Nanobody design against a Bacteroidales acyltransferase

The site on this Bacteroidales acyltransferase posed a problem of mixed chemistry: charged groups, backbone amides and small nonpolar side chains lay close together on loops and strands. A binder covering such a surface has to replace the water around the polar groups while fitting against the nonpolar ones. The binder here was a 120-residue nanobody (VHH).

Target sequence: MKGNGNAWSTLFQKIYFMTLPSSGQRTKYIVKHANLFKHIGKGLFWQPRSFPSDPEFISIGDNVYIASGVEFINHDIIPHMLKKKYHTDDFAISRGCIEIDNNVMIGAKTIVLPDVKIGRNVIIGAGSVVVKDIPDNCVAAGVPCRVVGDFNLLVDKYKKRRN

Starting nanobody: QVQLQESGGGLVQPGGSLRLSCAASGSVSEILVMGWYRQTPGNQRELVATIFDDGTTQYADSLKGRFTISRENAENTVYLQMNSLKPEDTAIYYCKYVIYENSRRIKEYWGQGTQVTVSS

This is the structural model for those sequences.
């Protein structure tokens, strides 16, 4: 972590971002600050009102739609509790990367845990908790998130829904 | 490391049946998905059928009713029963396994393919 100035500027950034009224404005802000992320591809759509705490550990590919209330968690606070309980600094804080490949839709209020890779052509159902990698070309949902369908078969279904 | 062994292909007359099998060996851990794909010359592999870890199955619409995917849990083996075969089912059939390795990382494995030929 950088010095006190960075902690203060990070808090200001989170507050400012939360005040942006539309997903279009929030998307523009994320894209403008893509250098803070490990990677941001083309065609991002970002609906969440929270700015990530650890953007340098988040990689997002092309054509990714992140619905409202999605949270990315790159580290935990269990070591802080253990340090206090055992009066020692023997418990290290660790961070894990989150990687999202191309053509991914992440449904509303999904939580993505650290050290997770979401493959290409994936739809994550709303309210999911993604705890492990998600393979390419699938539909996944649940707590914990699991594969529940095939992406291409879903596409065929939507083609048959034509008005 | 995981190795896939496909068997059961061959030459069959229209209206006939074949049963393909694909056995996984080696360091097989948590299997997420098993499936069958097929490929004709000049085209991409297309999904035929998929079976998930909870036993749920999905099929390509054009093949529903003629093909059945099933698994043998004890032997890490997936099967494709193909009935009422037509000349347009002629293709190389590939099995695919999607496995968690080291409890979190995804690895995909493909078989070498088995030829199915339907002709009179």
């Amino acid at each position: 972590m950088k010095g006190n100035g960075n902690a203060w500027s990070t808090l200001f950034q989170k507050i400012y971002f939360m005040t942006l009224p539309s997903s279009g404005q929030r998307t523009k802000y994320i894209v403008k600050h893509a250098n803070l992320f490990k990677h941001i591809g083309k065609g991002l759509f970002w609906q969440p009102r929270s700015f990530p705490s650890d953007p340098e550990f988040i990689s997002i590919g092309d054509n990714v739609y992140i619905a409202s209330g999605v949270e990315f968690i790159n580290h935990d606070i269990i070591p802080h509790m253990l340090k206090k309980k055992y009066h020692t600094d023997d418990f290290a804080i660790s961070r894990g990367c989150i990687e999202i490949d191309n053509n991914v839709m992440i449904g509303a209020k999904t939580i993505v845990l650290p050290d997770v890779k979401i493959g290409r052509n994936v739809i994550i159902g709303a309210g999911s908790v993604v705890v492990k990698d998600i393979p390419d070309n699938c539909v996944a949902a649940g707590v914990p998130c699991r594969v529940v369908g095939d992406f291409n078969l879903l596409v065929d279904k939507y083609k048959k829904r034509r008005n | 490391q995981v190795q896939l062994q496909e068997s059961g292909g061959g030459l069959v007359q229209p209206g006939g049946s074949l049963r393909l099998s694909c056995a996984a060996s080696g360091s097989v851990s948590e299997i997420l998905v098993m499936g069958w794909y097929r490929q004709t010359p000049g085209n991409q592999r297309e999904l035929v059928a998929t079976i998930f870890d909870d036993g749920t199955t999905q099929y390509a619409d054009s093949l529903k009713g003629r093909f059945t995917i099933s698994r043998e849990n004890a032997e890490n083996t997936v099967y494709l029963q193909m009935n009422s075969l037509k000349p347009e089912d002629t293709a190389i059939y590939y099995c695919k396994y999607v496995i968690y390795e080291n409890s979190r990382r995804i690895k995909e494995y493909w078989g070498q393919g088995t030829q199915v030929t339907v002709s009179s």

All structures were computed, and each effect came from comparing modelled interfaces rather than from measurement. Residues are numbered sequentially along each chain, without an antibody numbering scheme. Each step made substitutions in the nanobody's parent sequence, meaning the best design up to that point.

1. R104D reversed a charge in CDR3. The starting design had no reliable pose, so R104 had no assignable partners. The substitution was predicted to be detrimental to binding and was dropped. The variant also lacked a dependable pose, leaving no contacts to explain the result.

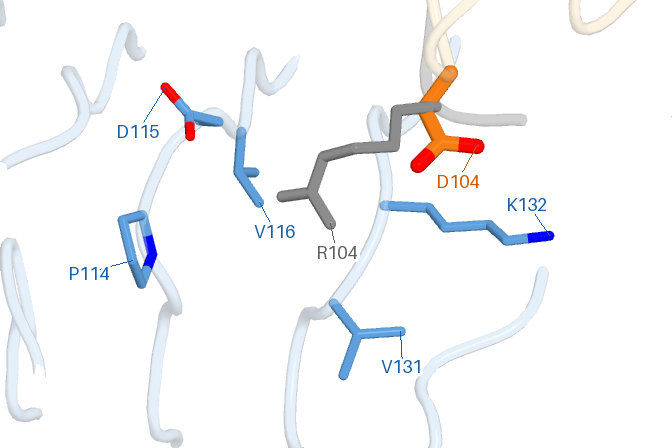
R104D near target P114, D115, V131 and K132, with the old side chain in gray, the new one in orange and target residues in blue. Only one of the repeated predictions is pictured each time, with dashes for its possible hydrogen bonds; some don't hold up in repeat predictions, and the text doesn't count them.

2. I106L moved the branch point of a CDR3 side chain whose contacts were likewise unknown. In its presence, modelled binding appeared diminished, and I106 stayed. The placement remained uncertain, so no structural reason could be given.

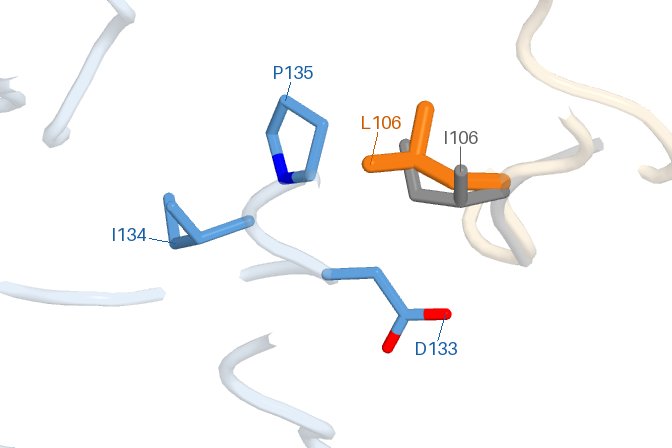
I106L beside target D133, I134 and P135.

3. S103T added a methyl group to a CDR3 serine with no established contacts. Basically, it pushed predicted binding upward, and it entered the parent sequence. The nanobody now took a defined pose, with a backbone hydrogen bond between T103 and target K132. Threonine's branching may have steadied the loop.

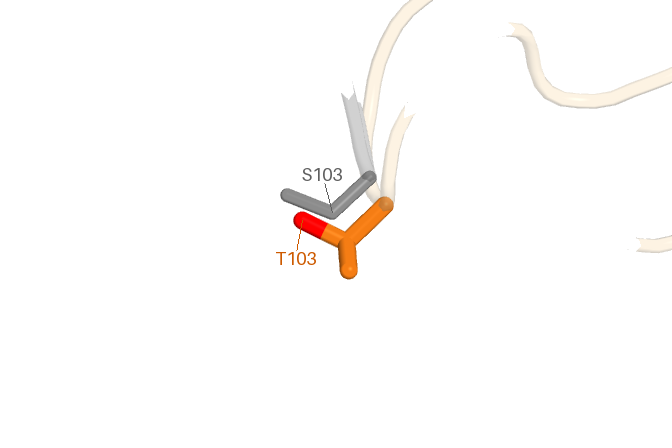
S103T, with no target residue close enough to be drawn.

4. Q58L replaced a CDR2 glutamine that lay against target G149 and L153 and hydrogen-bonded to the backbone of D150. The model made this a far looser binder, and it was discarded. No reliable pose remained. Leucine's side chain cannot form that hydrogen bond, which this parent sequence may have depended on.

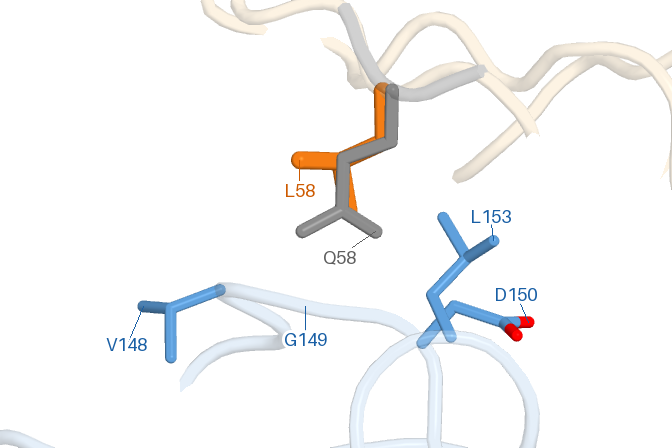
Q58L near target V148, G149, D150 and L153.

5. I106V shortened the CDR3 side chain resting on target D133, I134 and P135. Built from the parent sequence, the variant was predicted to be the stronger binder and replaced it. V106 kept D133 and P135 but no longer reached I134. Since leucine had fared worse, a smaller, β-branched residue perhaps seated the loop more comfortably.

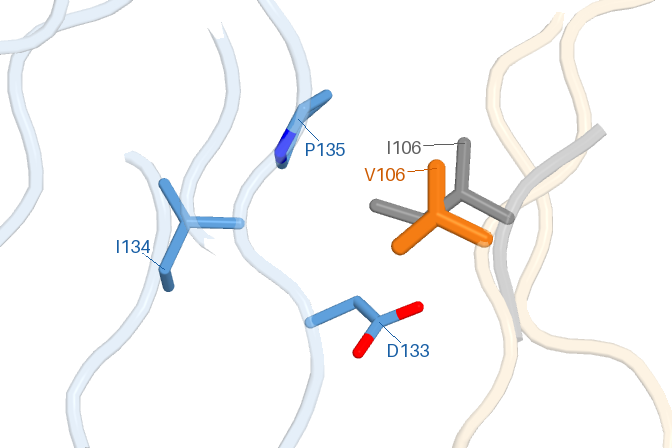
I106V beside target D133, I134 and P135.

6. D54E/Y100A/R105M changed three contact residues. D54 in CDR2 had formed a salt bridge with target R146. In CDR3, Y100 had leaned on target K132 and hydrogen-bonded to the D133 backbone, while R105 had paired with D115 and D133 and bonded to the D115 backbone. The set was predicted to be highly detrimental and was rejected. The pose became uncertain, plausibly from losing both the ring and the positive charge, though the individual effects were not separable.

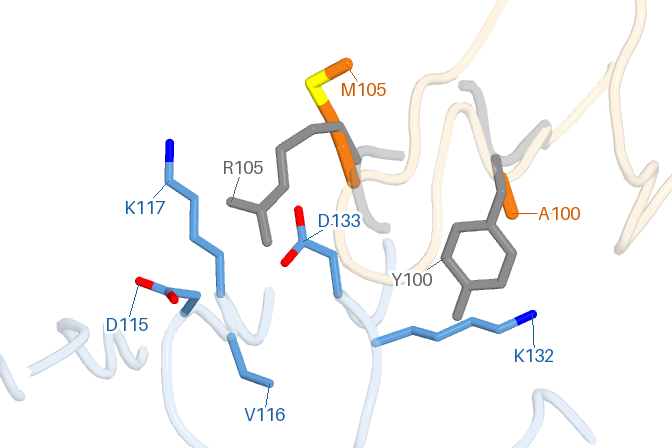
R105M and Y100A near target D115, K132 and D133.

7. R104G/R105P/E108F rewrote part of CDR3. R104 had hydrogen-bonded to the backbones of target P114, D115, V131 and D133 and formed a salt bridge with D115. R105 had engaged D115 and D133, and E108 had sat near the like-charged target D136. With these substitutions, computed binding appeared greatly diminished, and the parent sequence stood. No firm pose survived. Any relief of repulsion was probably outweighed by removing both arginines and altering the loop's flexibility.

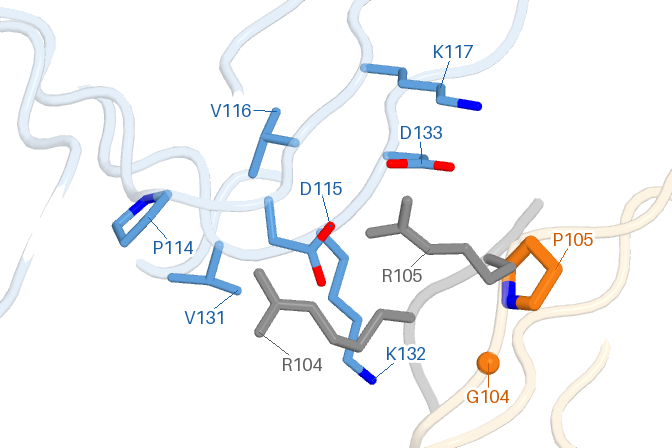
R104G and R105P, laid onto the earlier design's pose, near target P114, D115, V131 and D133.

8. Q58L was tried again, now alongside V106, with the glutamine still touching target G149 and L153 and bonding to the D150 backbone. It pushed predicted binding sharply downward and was dropped. The pose was again lost, suggesting that this sequence also relied on the glutamine.

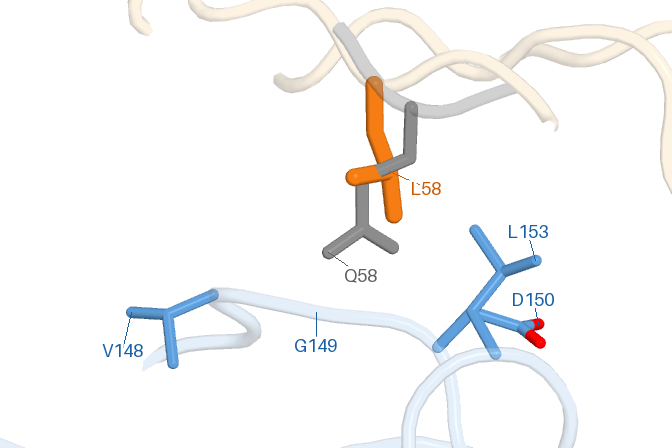
Q58L beside target G149, D150 and L153.

9. D53L/Y100S replaced a CDR2 aspartate paired with target R146 and the tyrosine contacting target K132 and D133. The pair was expected to make the nanobody a much looser binder and was not kept. The model could not place it reliably. Losing the salt bridge, the ring or both could have been responsible.

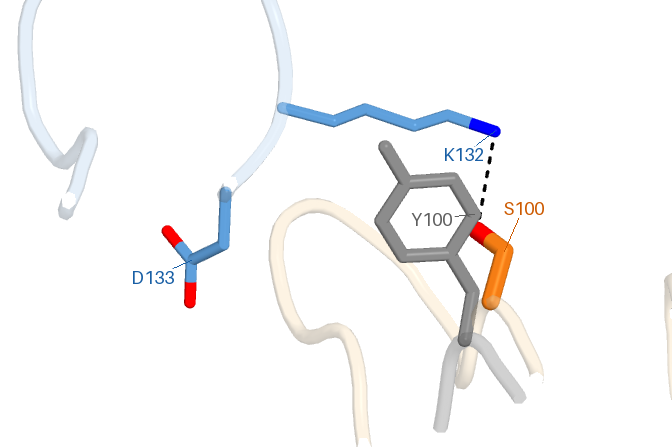
Y100S near target K132 and D133.

10. Y100T changed only the tyrosine that lay on target K132 and bonded to the D133 backbone. The variant was computed to be by far the weaker binder, so Y100 remained. It had no dependable pose. Threonine retains a hydroxyl but presumably lacked the reach and the flat surface to lie along the lysine.

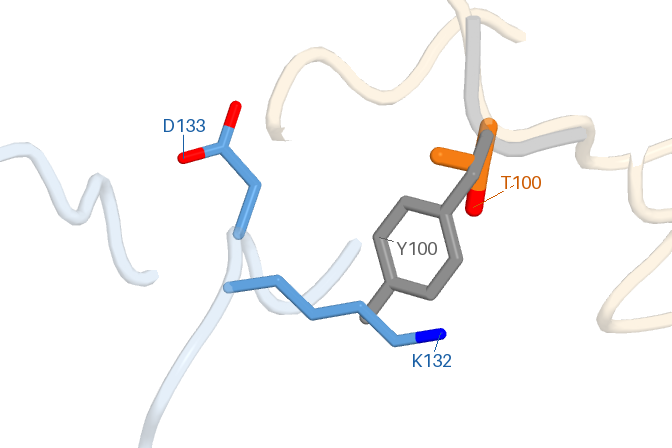
Y100T near target K132 and D133.

11. L32Y/Y59K/Y100F touched all three CDRs. L32 had grazed target P135 and V147, Y59 had grazed L153, and Y100 had held its contacts with K132 and D133. The combination was predicted to be severely detrimental and was abandoned. The pose was lost even with a ring at 100. The missing hydroxyl may have mattered, but so may the bulk at 32 or the charge at 59.

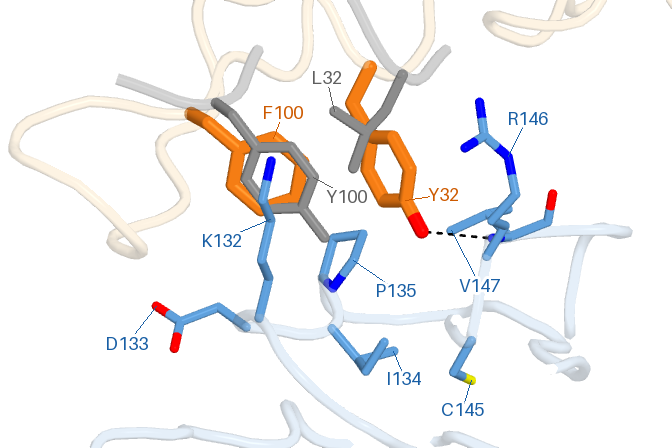
L32Y and Y100F near target K132, D133, P135 and V147.

12. L32I/M34V/F52L exchanged three nonpolar residues. In CDR1, L32 had only brushed target P135 and V147, and M34 had made no lasting contact. F52 in CDR2 had covered target V147, V148 and G149. In their presence, modelled binding appeared greatly enhanced, and all three were carried forward. I32 now sat firmly on P135 and V147, L52 kept V147 and V148, and V34 stayed out of contact, while the nanobody's V33 lost its contact with V147. A better fit to this nonpolar patch was a likely cause, although no single substitution could be credited.

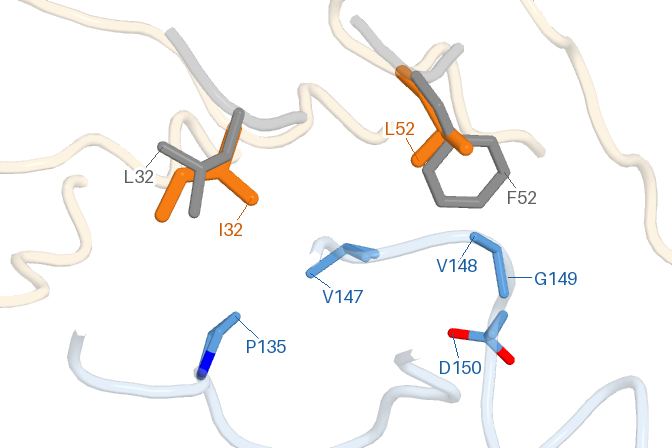
F52L and L32I against target P135, V147, V148 and G149.

13. Y100Q/R105H/V106L altered the CDR3 residues that touched target K132 and D133, D115 and D133, and D133 and P135, respectively. Together they drove predicted binding steeply downward and were rejected. No trustworthy pose emerged. Glutamine lacks the ring, histidine is short and mostly uncharged, and leucine had already fared poorly at 106, so each may have contributed.

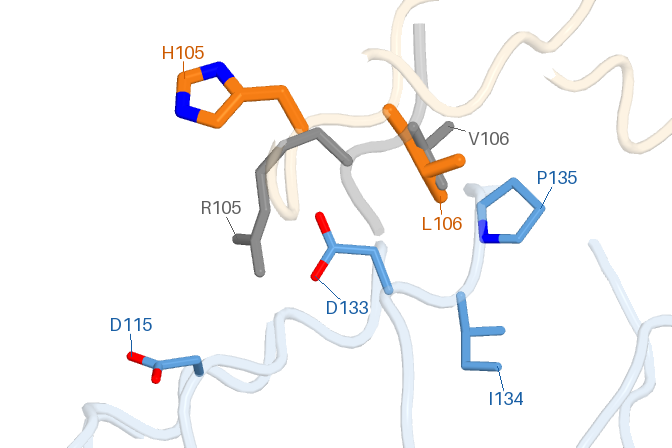
V106L and R105H near target D115, D133, I134 and P135.

14. V33F/Q58L enlarged a CDR1 valine that had no steady contact and replaced the glutamine that bonded to the target D150 backbone and touched L153. The pair was predicted to make a tighter binder and joined the parent sequence. F33 packed against target P135, and L58 against G149. Aromatic rings stack well on proline, so F33 may have offset the lost hydrogen bond. Alternatively, the step 12 substitutions may have made leucine acceptable where it had twice been costly.

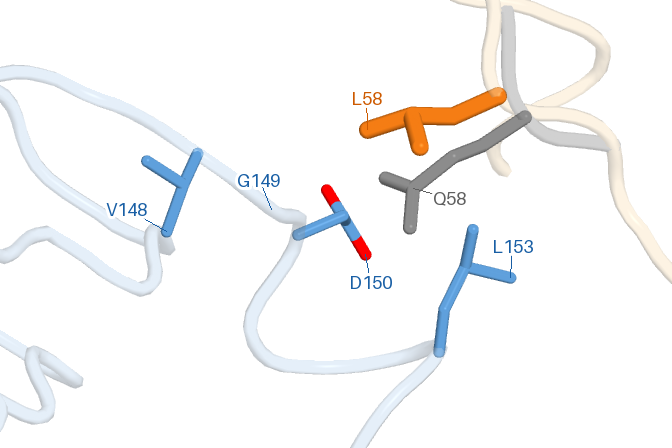
Q58L near target V148, G149, D150 and L153.

15. D54V/R105L put nonpolar residues in place of the salt bridges from D54 to target R146 and from R105 to target D115 and D133. This variant was modelled as the weaker binder and was set aside. V54 made no steady contact, and L105 only skimmed D133. The nanobody's T103 also lost its bond to K132, and R104 lost its D115 salt bridge and D133 backbone bond, suggesting that the CDR3 contacts supported one another.

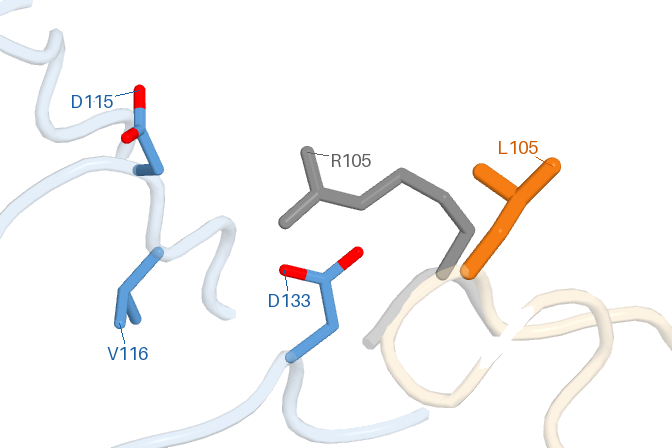
R105L near target D115, V116 and D133.

16. L52Y/D53Y/T103P replaced the leucine on target V147 and V148, the aspartate paired with R146, and the threonine whose backbone bonded to K132. The set was predicted to be strongly detrimental and was discarded. Y52 additionally reached G149, Y53 packed on and hydrogen-bonded to R146, and L58 gained contacts with D150 and L153. However, both the D53 and D54 salt bridges vanished, and P103, which has no backbone NH, lost touch with the target. The added packing apparently did not repay these polar losses.

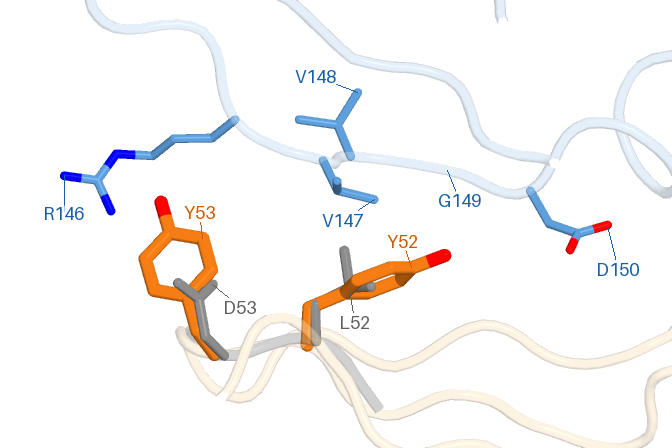
L52Y and D53Y near target R146, V147, V148 and G149.

17. T103Q/R105K/V106R changed the residue bonded to target K132, the arginine paired with D115 and D133, and the valine that packed on D133 and P135 and made a backbone bond to D133. With them, computed binding appeared much diminished, and the parent sequence was retained. Q103 and K105 preserved the earlier contacts. R106 added salt bridges to target D133 and D136 but pressed against the positive K117, and the nanobody's D54 lost its bridge to R146. Repulsion and crowding may have been to blame, though the contacts did not settle it.

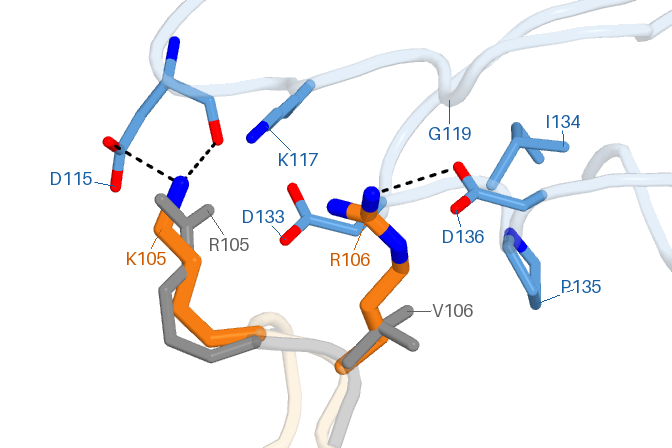
V106R and R105K near target D115, K117, D133 and D136.

The best design came from step 14 and carried L32I/V33F/M34V/F52L/Q58L/S103T/I106V. It had a confidently modelled interface and was predicted to bind far better than the start.

Final nanobody: QVQLQESGGGLVQPGGSLRLSCAASGSVSEIIFVGWYRQTPGNQRELVATILDDGTTLYADSLKGRFTISRENAENTVYLQMNSLKPEDTAIYYCKYVIYENTRRVKEYWGQGTQVTVSS

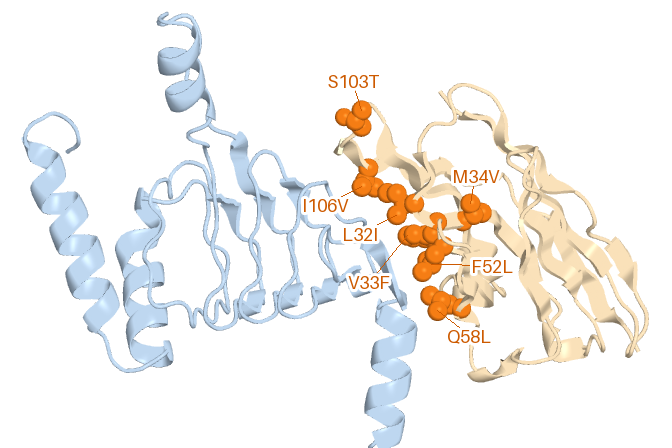
The whole final complex, with the target in pale blue, the nanobody in pale orange and side chains that differ from the start as orange spheres.

Overall, the predictions favored a nonpolar center flanked by matched charges. Target P135 and V147–G149 were covered by the nanobody's I32, F33, L52, L58, V98 and V106, with framework L47 on target D150 and L153. Most of these were compact aliphatic residues, and leucine at 58 was favored only together with F33 and the step 12 substitutions.

In CDR3, the predictions favored tyrosine at 100 against target K132 and D133, threonine at 103, valine at 106, and arginines at 104 and 105 to meet target D115, D133 and nearby backbone. Acidic residues answered the target's basic ones: D53 and D54 at R146 and, although never varied, E30 at K132 and D61 at K160. The changes to avoid were replacing Y100, removing the CDR3 arginines or CDR2 aspartates, and placing anything larger than valine at 106, bearing in mind that much of this evidence came from combined substitutions.